# Recognizing a mixed surface on elongation factor 2

A surface that mixes hydrocarbon with charge poses a double problem: a binder must cover the nonpolar side chains without depriving nearby polar groups of water or a partner. The tr-type G domain of elongation factor 2 from Pyrococcus horikoshii presents such a site, with methionines, valines and phenylalanines lying among acids, bases and amides. Its partner here is a helical minibinder of 66 residues. All structures and effects on binding are computed predictions, not measurements.

Target sequence: ERIRNIGIAAHIDHGKTTLSDNLLAGAGMISEELAGKQLVLDFDEQEQARGITINAANVSMVHNYEGKDYLINLIDTPGHVDFGGDVTRAMRAIDGVIIVVDAVEGVMPQTETVVRQALREYVKPVLFINKVDRLIRELKLTPQQMMERFSKIIMDVNRLIQRYAPEEYKKKWMVKVEDGSVAFGSAYYNWALSVPFMKRTGVKFNEIIDLTLKGDNRTLRQKAPLHVVVLDMVVRHLPSPI

Starting binder: DEMEINELLIRIKNGLRAAKYFGMSEEELKKLKKEIEENFEKLKKFKLSKIDEEKFKEYEEEAKKL

Computed backbone of the complex, before any changes:
Amino acid sequence: ERIRNIGIAAHIDHGKTTLSDNLLAGAGMISEELAGKQLVLDFDEQEQARGITINAANVSMVHNYEGKDYLINLIDTPGHVDFGGDVTRAMRAIDGVIIVVDAVEGVMPQTETVVRQALREYVKPVLFINKVDRLIRELKLTPQQMMERFSKIIMDVNRLIQRYAPEEYKKKWMVKVEDGSVAFGSAYYNWALSVPFMKRTGVKFNEIIDLTLKGDNRTLRQKAPLHVVVLDMVVRHLPSPI
Amino acid sequence: DEMEINELLIRIKNGLRAAKYFGMSEEELKKLKKEIEENFEKLKKFKLSKIDEEKFKEYEEEAKKL
């Protein structure tokens, strides 16, 4: 129950590598050997047995959520495409996937391909809308215009879920901002927000917009840390291997 | 007609979401309230399905909180 085997999937240049790197930097990567020791010390015997079975993960992190430690195994990290395994085998190793979509470009052909492949392998998706800093700084969108852009992306992803998910999950796996199965932010500038995070902390998006325009990246990371928001979403919405 | 109804409902919902979660200036909020009212008036010209009427009523209640 306290283990998550996940992947990150994205169209090229939508920020998969940057997201994975900065999640690891924020959460703290642990070695496979230490992950085994963490499981023995921190998780019940049933979860330890399941975790040992999957300790061949490429990268492991520990994330504290609501006072409990979760082991998050990030499988098929950037560069693993070069080792010759097909996407189907990668998808069979995970139970959930973070779909990354560039807020400027929206859902692209490779996005649809990887979402279809994940859904066909019963991999549950959540959505991270990336590069929101560009909407703020470059496109200078109003709050309404940004929500319209997010809504379009969410609708496009949900159309893919409706089309390709197993029948019993088509409705259950829809993503929405209100429950936190959608997060948005900037992997590069190391911040993210979700509706549950904003409700819990009182952090408001207009504060993040102001900080982005001022270039105060340190305060951004402190108020809305990327790894907290994204890994909260993972723990909350993605299934354990059992 | 069904496409136009859906587009109007979506635009209203997105405005309400932006006001609730993103923060707006008083000027932006004033413009939003006017746009939402105009879109409600356009929706009243259609015969809405039961599902769409439930959305209309829900969004109308949310708009009152602006």

Each variant is built on the template, the best design up to that point, and compared with it. Residues numbered up to 66 belong to the binder, and those above 140 to the target.

## The end of helix 1, the loop and helix 2

K20E reverses a charge in helix 1. Lys20 has no assignable partners, because the starting design cannot be placed reliably on the target. The K20E variant is a keeper, predicted to bind slightly better, and becomes the template. Glu20 only grazes target Lys199 and Lys204, so the benefit may lie in a better match to the local positive charge.

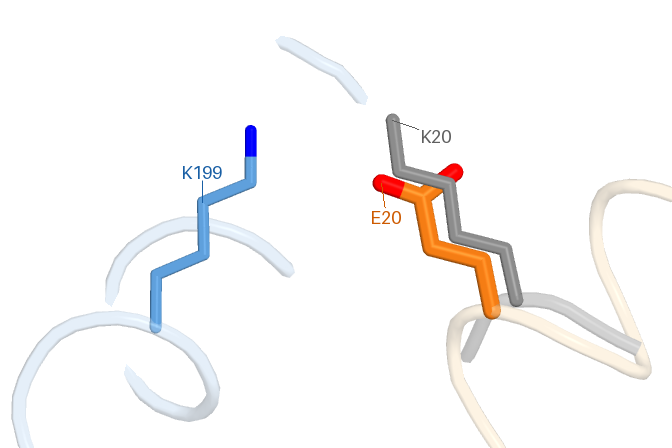
K20E beside target Lys199, with the old side chain gray, the new one orange and the target blue. Throughout, dashed lines are the polar contacts of just the one model drawn; the text follows the consensus of the predictions, so the two can differ.

E28T alters helix 2, where Glu28 brushes target Asn206. This change lowers predicted affinity, and the template stands. The binder no longer has a well-defined placement. The lost charge or threonine's poor fit to helices could be responsible, but so faint an original contact explains little.

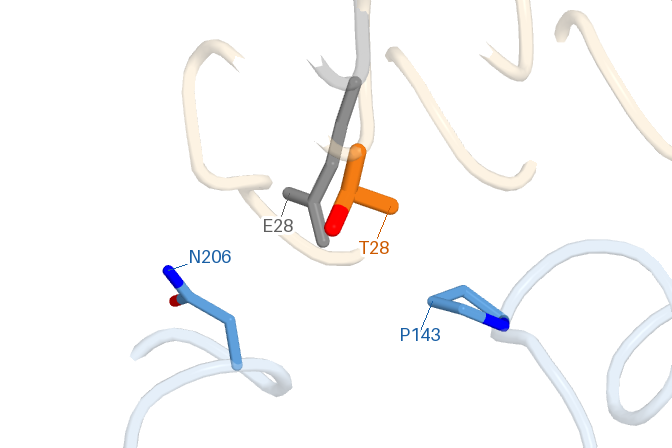
E28T with target Pro143 and Asn206.

F22I and M24L alter the loop after helix 1. Phe22 lies against target Pro143, Met146, Met147, Phe205, Asn206 and Ile209, with its backbone hydrogen-bonded to Asn206, while Met24 rests on Pro143. If we introduce both, we see looser predicted binding, and neither is kept. The modelled complex becomes uncertain. Since both replacements are nonpolar, shape seems to matter in at least one position.

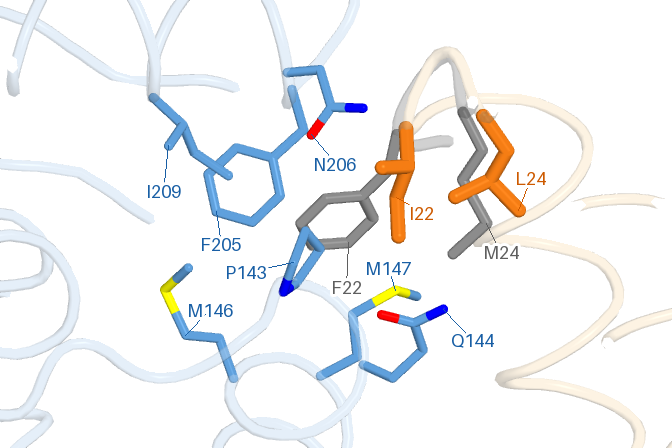
F22I and M24L among target residues including Pro143, Met147, Phe205 and Asn206.

E28D shortens the acid that brushes target Asn206. The E28D variant is dropped, as it is predicted to bind worse. Again no dependable arrangement emerges, suggesting that on this template a negative charge alone cannot stand in for glutamate.

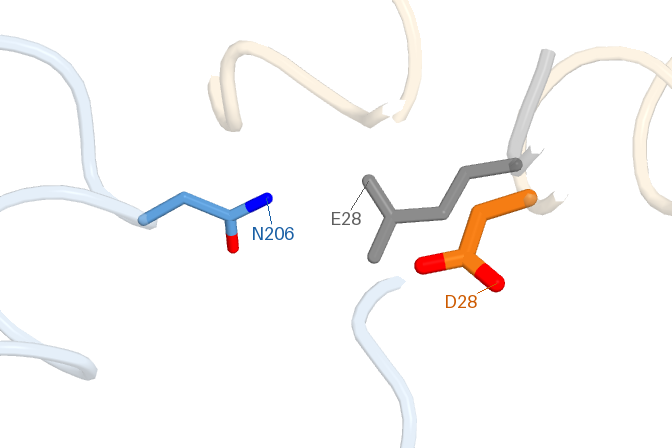
E28D beside target Asn206.

## The face of helix 1 and its flanking contacts

R11L and K13Y in helix 1 now accompany E28D. Arg11 grazes target Glu148, Lys13 has no consistent partner, and Glu28 skims Asn206. Together the changes raise predicted affinity slightly, and all three enter the template.

The binder shifts on the target. Leu11 meets Met155, Tyr13 lies against Val177 and Glu178 and hydrogen-bonds to the latter, and Asp28 just reaches Thr142 and Pro143. Binder Glu7 gains a salt bridge to Arg159, while Arg17 loses its bridge to Glu178. The new packing along helix 1 plausibly outweighs any cost of Asp28, though the contributions cannot be separated.

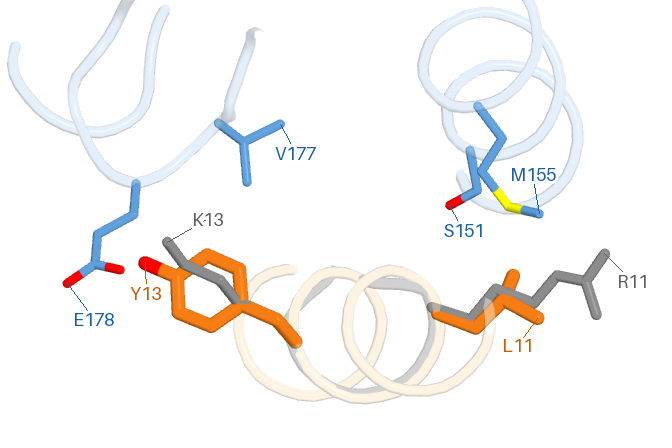
R11L and K13Y with target Ser151, Met155, Val177 and Glu178, the old binder superimposed on the new pose.

F22M comes paired with D28E. Phe22 now nestles among target Pro143, Met147, Phe150, Phe184 and Phe205, and Asp28 sits at the edge of Thr142 and Pro143. With both introduced, predicted binding holds about steady, and the template is unchanged. Met22 reaches Pro143, Met146 and Phe205, while Glu28 keeps the same light contacts. A new backbone hydrogen bond from binder Tyr21 to Asn206 may help offset the missing ring.

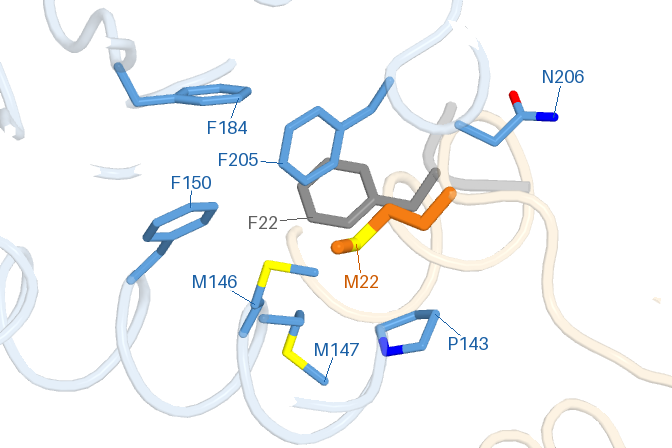
F22M among target residues including Pro143, Met146, Phe150, Phe184 and Phe205.

Y13K, D28E and E35N span helices 1 and 2. Tyr13 engages target Val177 and Glu178, Asp28 brushes Thr142 and Pro143, and Glu35 hydrogen-bonds to Gln144 while lying near the like-charged Glu148. This variant is discarded, with far worse predicted binding. Its position on the target is unresolved. Losing the interactions of Tyr13 or Glu35 is a possible cause, but no single change can be blamed.

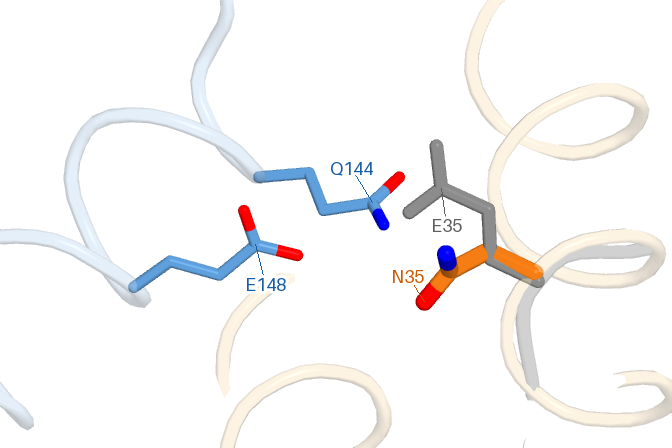
E35N with target Gln144 and Glu148, the old binder superimposed on the new pose.

## Along the target helix bearing Met147

N14T and L32T place a threonine in each of those binder helices. Asn14 contacts target Met147 and hydrogen-bonds to Ser151, while Leu32 leans on Gln144. The pair raises predicted affinity greatly and is carried forward. Thr14 only skims Met147, Ser151 and Val177, but Thr32 and binder Met24 now press against Met147, and Lys31 against Gln144. The more compact side chains may let the surfaces settle together, although neither change is tested alone.

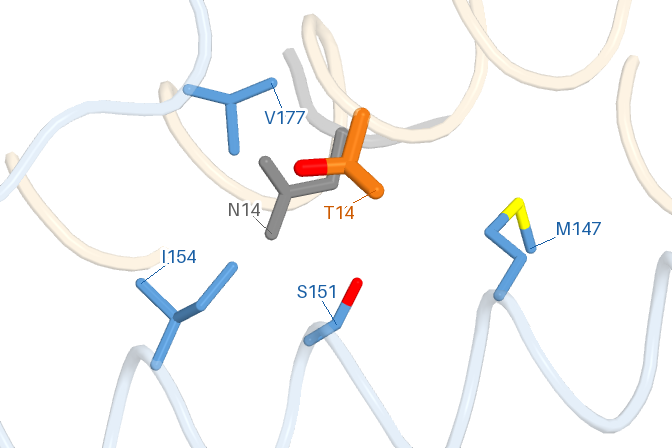
N14T with target Met147, Ser151, Ile154 and Val177.

L11R, K31Q and E35D affect Leu11 on target Met155, Lys31 on Gln144, and Glu35 near Glu148. If we introduce all three, modelled binding is far looser, so the template stays. Arg11 still meets Met155, Gln31 nearly loses Gln144, and Asp35 remains near a like charge. Binder Met3 also leaves Asn158, Arg159 and Gln162. Placing a charge against methionine and weakening the hold on Gln144 could both contribute.

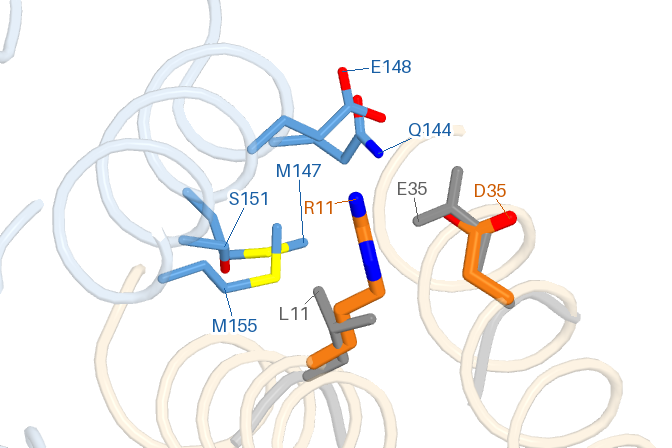
E35D and L11R with target Gln144, Met147, Glu148, Ser151 and Met155.

K31Q and E35N neutralize the lysine on target Gln144 and the acid near Glu148. This variant is set aside, as its predicted binding is probably worse. Asn35 turns an apparent repulsion into a hydrogen bond with Glu148, yet Gln31 scarcely reaches Gln144, and binder Met24 and Thr32 come away from Met147. The lost packing may cost more than the hydrogen bond returns.

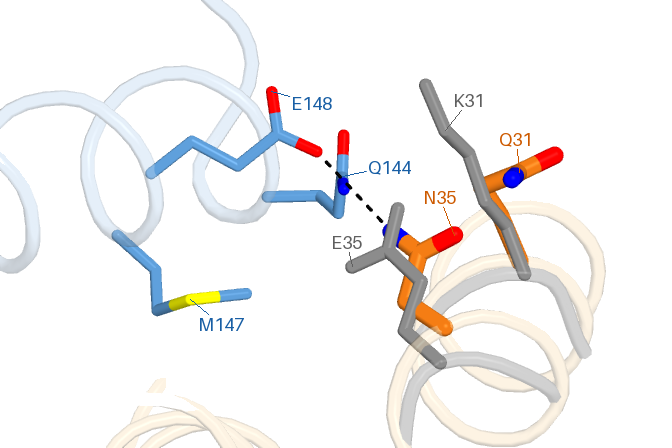
E35N and K31Q with target Gln144, Met147 and Glu148.

## The Glu178 loop and the region around Phe205

Y13N replaces a ring that, in the current template, lies on target Val177 and Glu178 and hydrogen-bonds to Lys199. The change raises predicted affinity, and Asn13 joins the template. It sits against Glu178, hydrogen-bonding to both its side chain and its backbone, while binder Asn6 and Ile10 gain contact with Met174. A short amide appears well matched to the polar groups of this target loop.

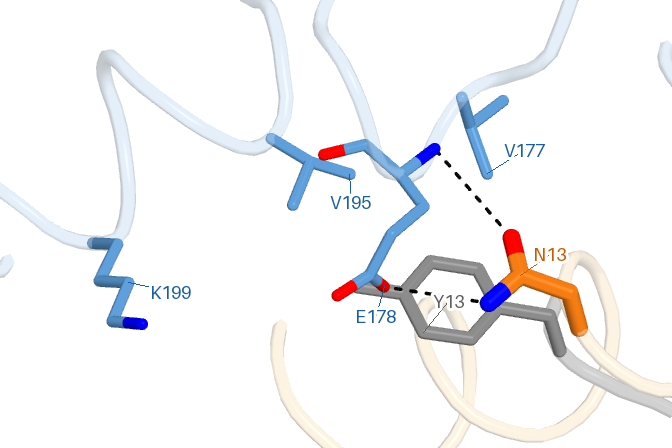
Y13N with target Val177, Glu178, Val195 and Lys199.

F22S and E35N remove the ring lodged among target Pro143, Met147, Phe150, Phe184 and Phe205, and the acid that hydrogen-bonds to Gln144 and abuts Glu148. On introducing them, we see far looser predicted binding, and both are rejected. Ser22 keeps the backbone hydrogen bond to Asn206 but retains only Phe205 as a packing partner, and Asn35 bonds to Glu148. The vacated hydrophobic pocket is a likely cause, though E35N may share the blame.

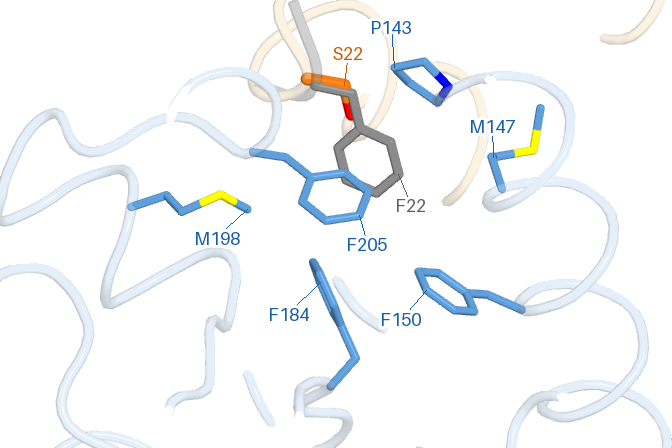
F22S with target Pro143, Met147, Phe150, Phe184, Met198 and Phe205.

L11Q and D28T alter Leu11, on target Met155, and Asp28, which by now hydrogen-bonds to Thr142 and rests against Gln144. This variant is dropped, being predicted to bind far worse. Gln11 still contacts Met155, but Thr28 loses the hydrogen bond and only grazes Gln144, and helix 1 gives up packing against Met174. A polar amide on methionine and the loss of the Thr142 bond are both plausible penalties.

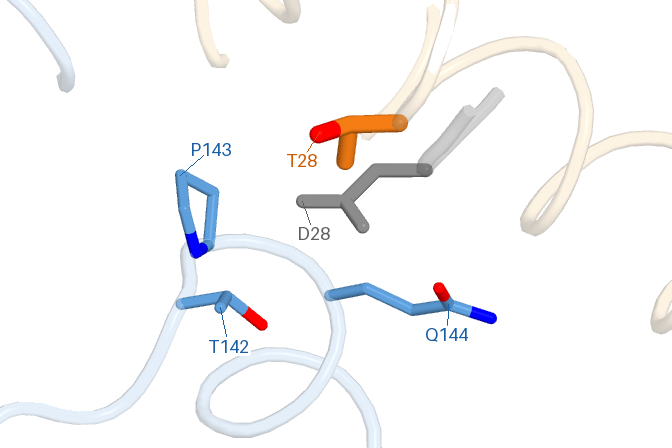
D28T with target Thr142, Pro143 and Gln144.

A18F enlarges a helix 1 residue whose methyl group touches target Met147. The change lowers predicted affinity sharply, so Ala18 stays. Phe18 reaches Met146, Met147, Phe150 and Phe205, but farther along the helix, binder Met3, Asn6 and Glu7 lose their packing against Gln162, Met174 and Arg159, respectively. The ring probably acts as a wedge, gaining local contact at the expense of the whole helix's fit.

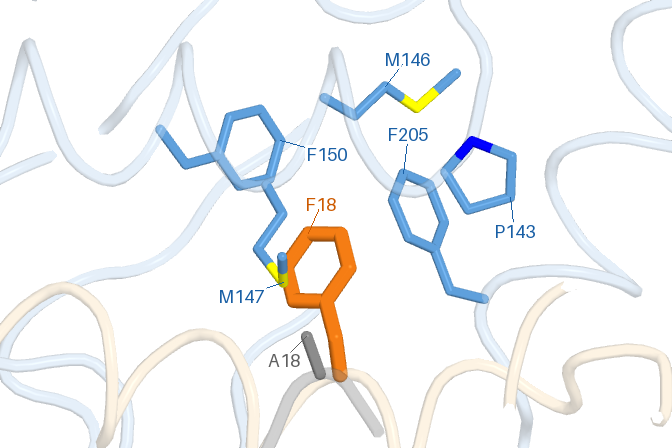
A18F with target Pro143, Met146, Met147, Phe150 and Phe205.

F22M, this time alone, replaces the ring that occupies the target's phenylalanine-lined pocket. If we introduce it, the expected binding is looser, and Phe22 is retained. Met22 holds Pro143, Met147 and Phe205 but loses Phe150, Phe184 and the backbone bond to Asn206. A flexible thioether seems to fill the pocket less fully, a deficit that D28E or the different template may have masked earlier.

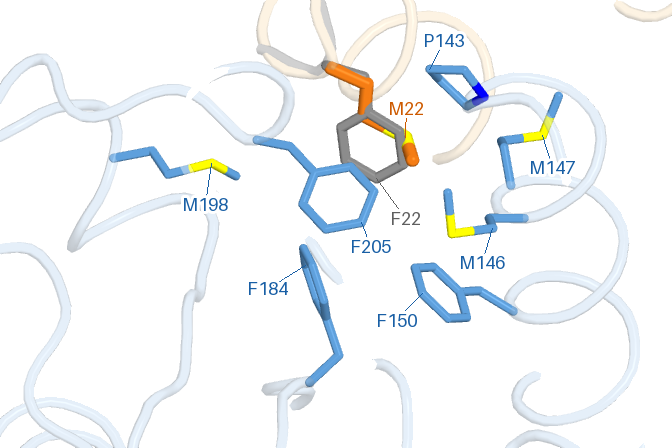
F22M with target residues including Pro143, Met147, Phe150, Phe184 and Phe205.

## The charged rim

R17E and Y21F both fall in helix 1. Arg17 lies across target Val177, Glu178 and Val195, forming a salt bridge with Glu178. Tyr21 covers Val195, Met198 and Lys199, and its backbone hydrogen-bonds to that of Phe205. This variant shows no clear predicted gain or loss and is not adopted. Glu17 stays on both valines and, though close to Glu178, bridges to Lys199. Phe21 keeps the tyrosine's partners except Val195. With both charges on offer, one salt bridge may substitute for another.

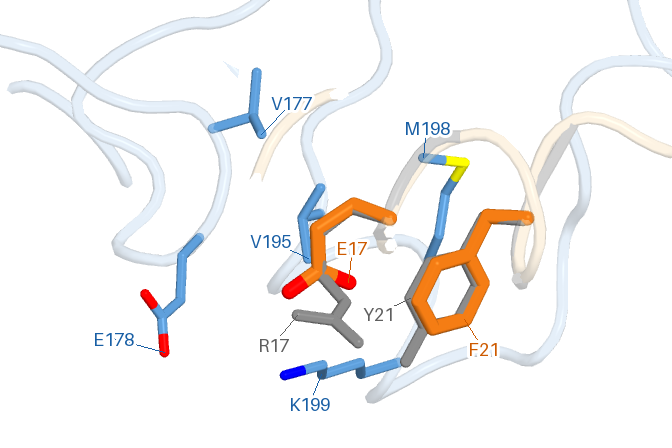
Y21F and R17E with target Val177, Glu178, Val195, Met198 and Lys199.

E7W, D28M and T32Q replace Glu7, salt-bridged to target Arg159; Asp28, bonded to Thr142 and resting on Gln144; and Thr32, now only lightly touching Gln144 and Met147. The combination lowers predicted affinity greatly and is not kept. No trustworthy binding geometry remains. Exchanging paired acids for bulky nonpolar groups is a reasonable explanation, but the larger residue at position 32 could also contribute.

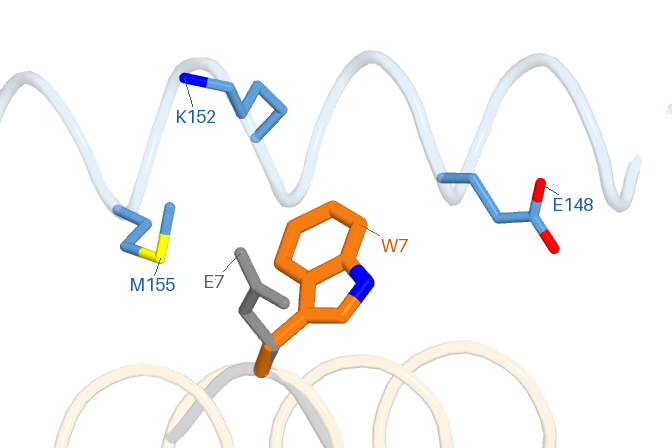
E7W with target Glu148, Lys152 and Met155, the old binder superimposed on the new pose.

## The interface as a whole

The best design overall is the template that results from Y13N. It differs from the start by R11L, K13N, N14T, K20E, E28D and L32T, and is predicted to bind far better, through a confidently modelled interface.

Final binder: DEMEINELLILINTGLRAAEYFGMSEEDLKKTKKEIEENFEKLKKFKLSKIDEEKFKEYEEEAKKL

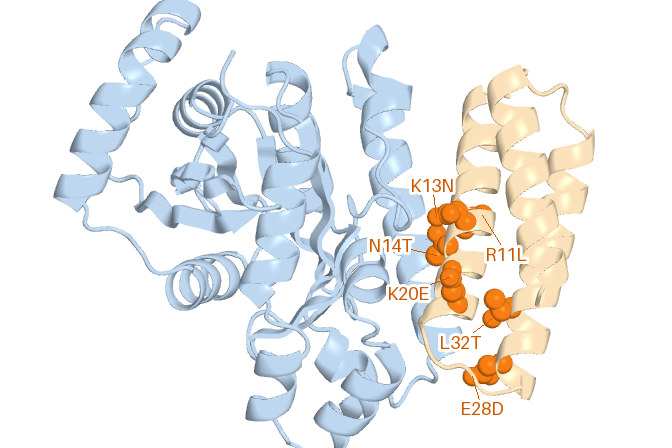
The final complex, with the target pale blue, the binder pale orange and the side chains that differ from the start as orange spheres.

The predictions favor a nonpolar center built around phenylalanine at binder position 22, whose ring reaches target Phe150, Phe184 and Phe205. Beside it, Met24 and a small Ala18 cover Met147, while the backbone at positions 21 and 22 pairs with that of Phe205 and Asn206. Threonines at 14 and 32 are favored as a pair, and leucine at 11 appears to suit Met155, although it is only ever changed in combination.

Around this center, they favor polar groups that reach a specific partner, most clearly asparagine at 13 for Glu178. Glu7 on Arg159, Asp28 on Thr142, and Lys31 and Glu35 on Gln144 have support only from combined changes, and aspartate at 28 is unfavorable on an early template. An acid at 20 helps slightly, and positions 17 and 21 tolerate a joint switch to glutamate and phenylalanine.

The predictions argue against bulk at 18, loss of the ring at 22 and, less certainly, polar side chains at 11 or neutralizing 31 and 35 together. On this surface, a new local contact appears worthwhile only if the rest of the binder stays seated.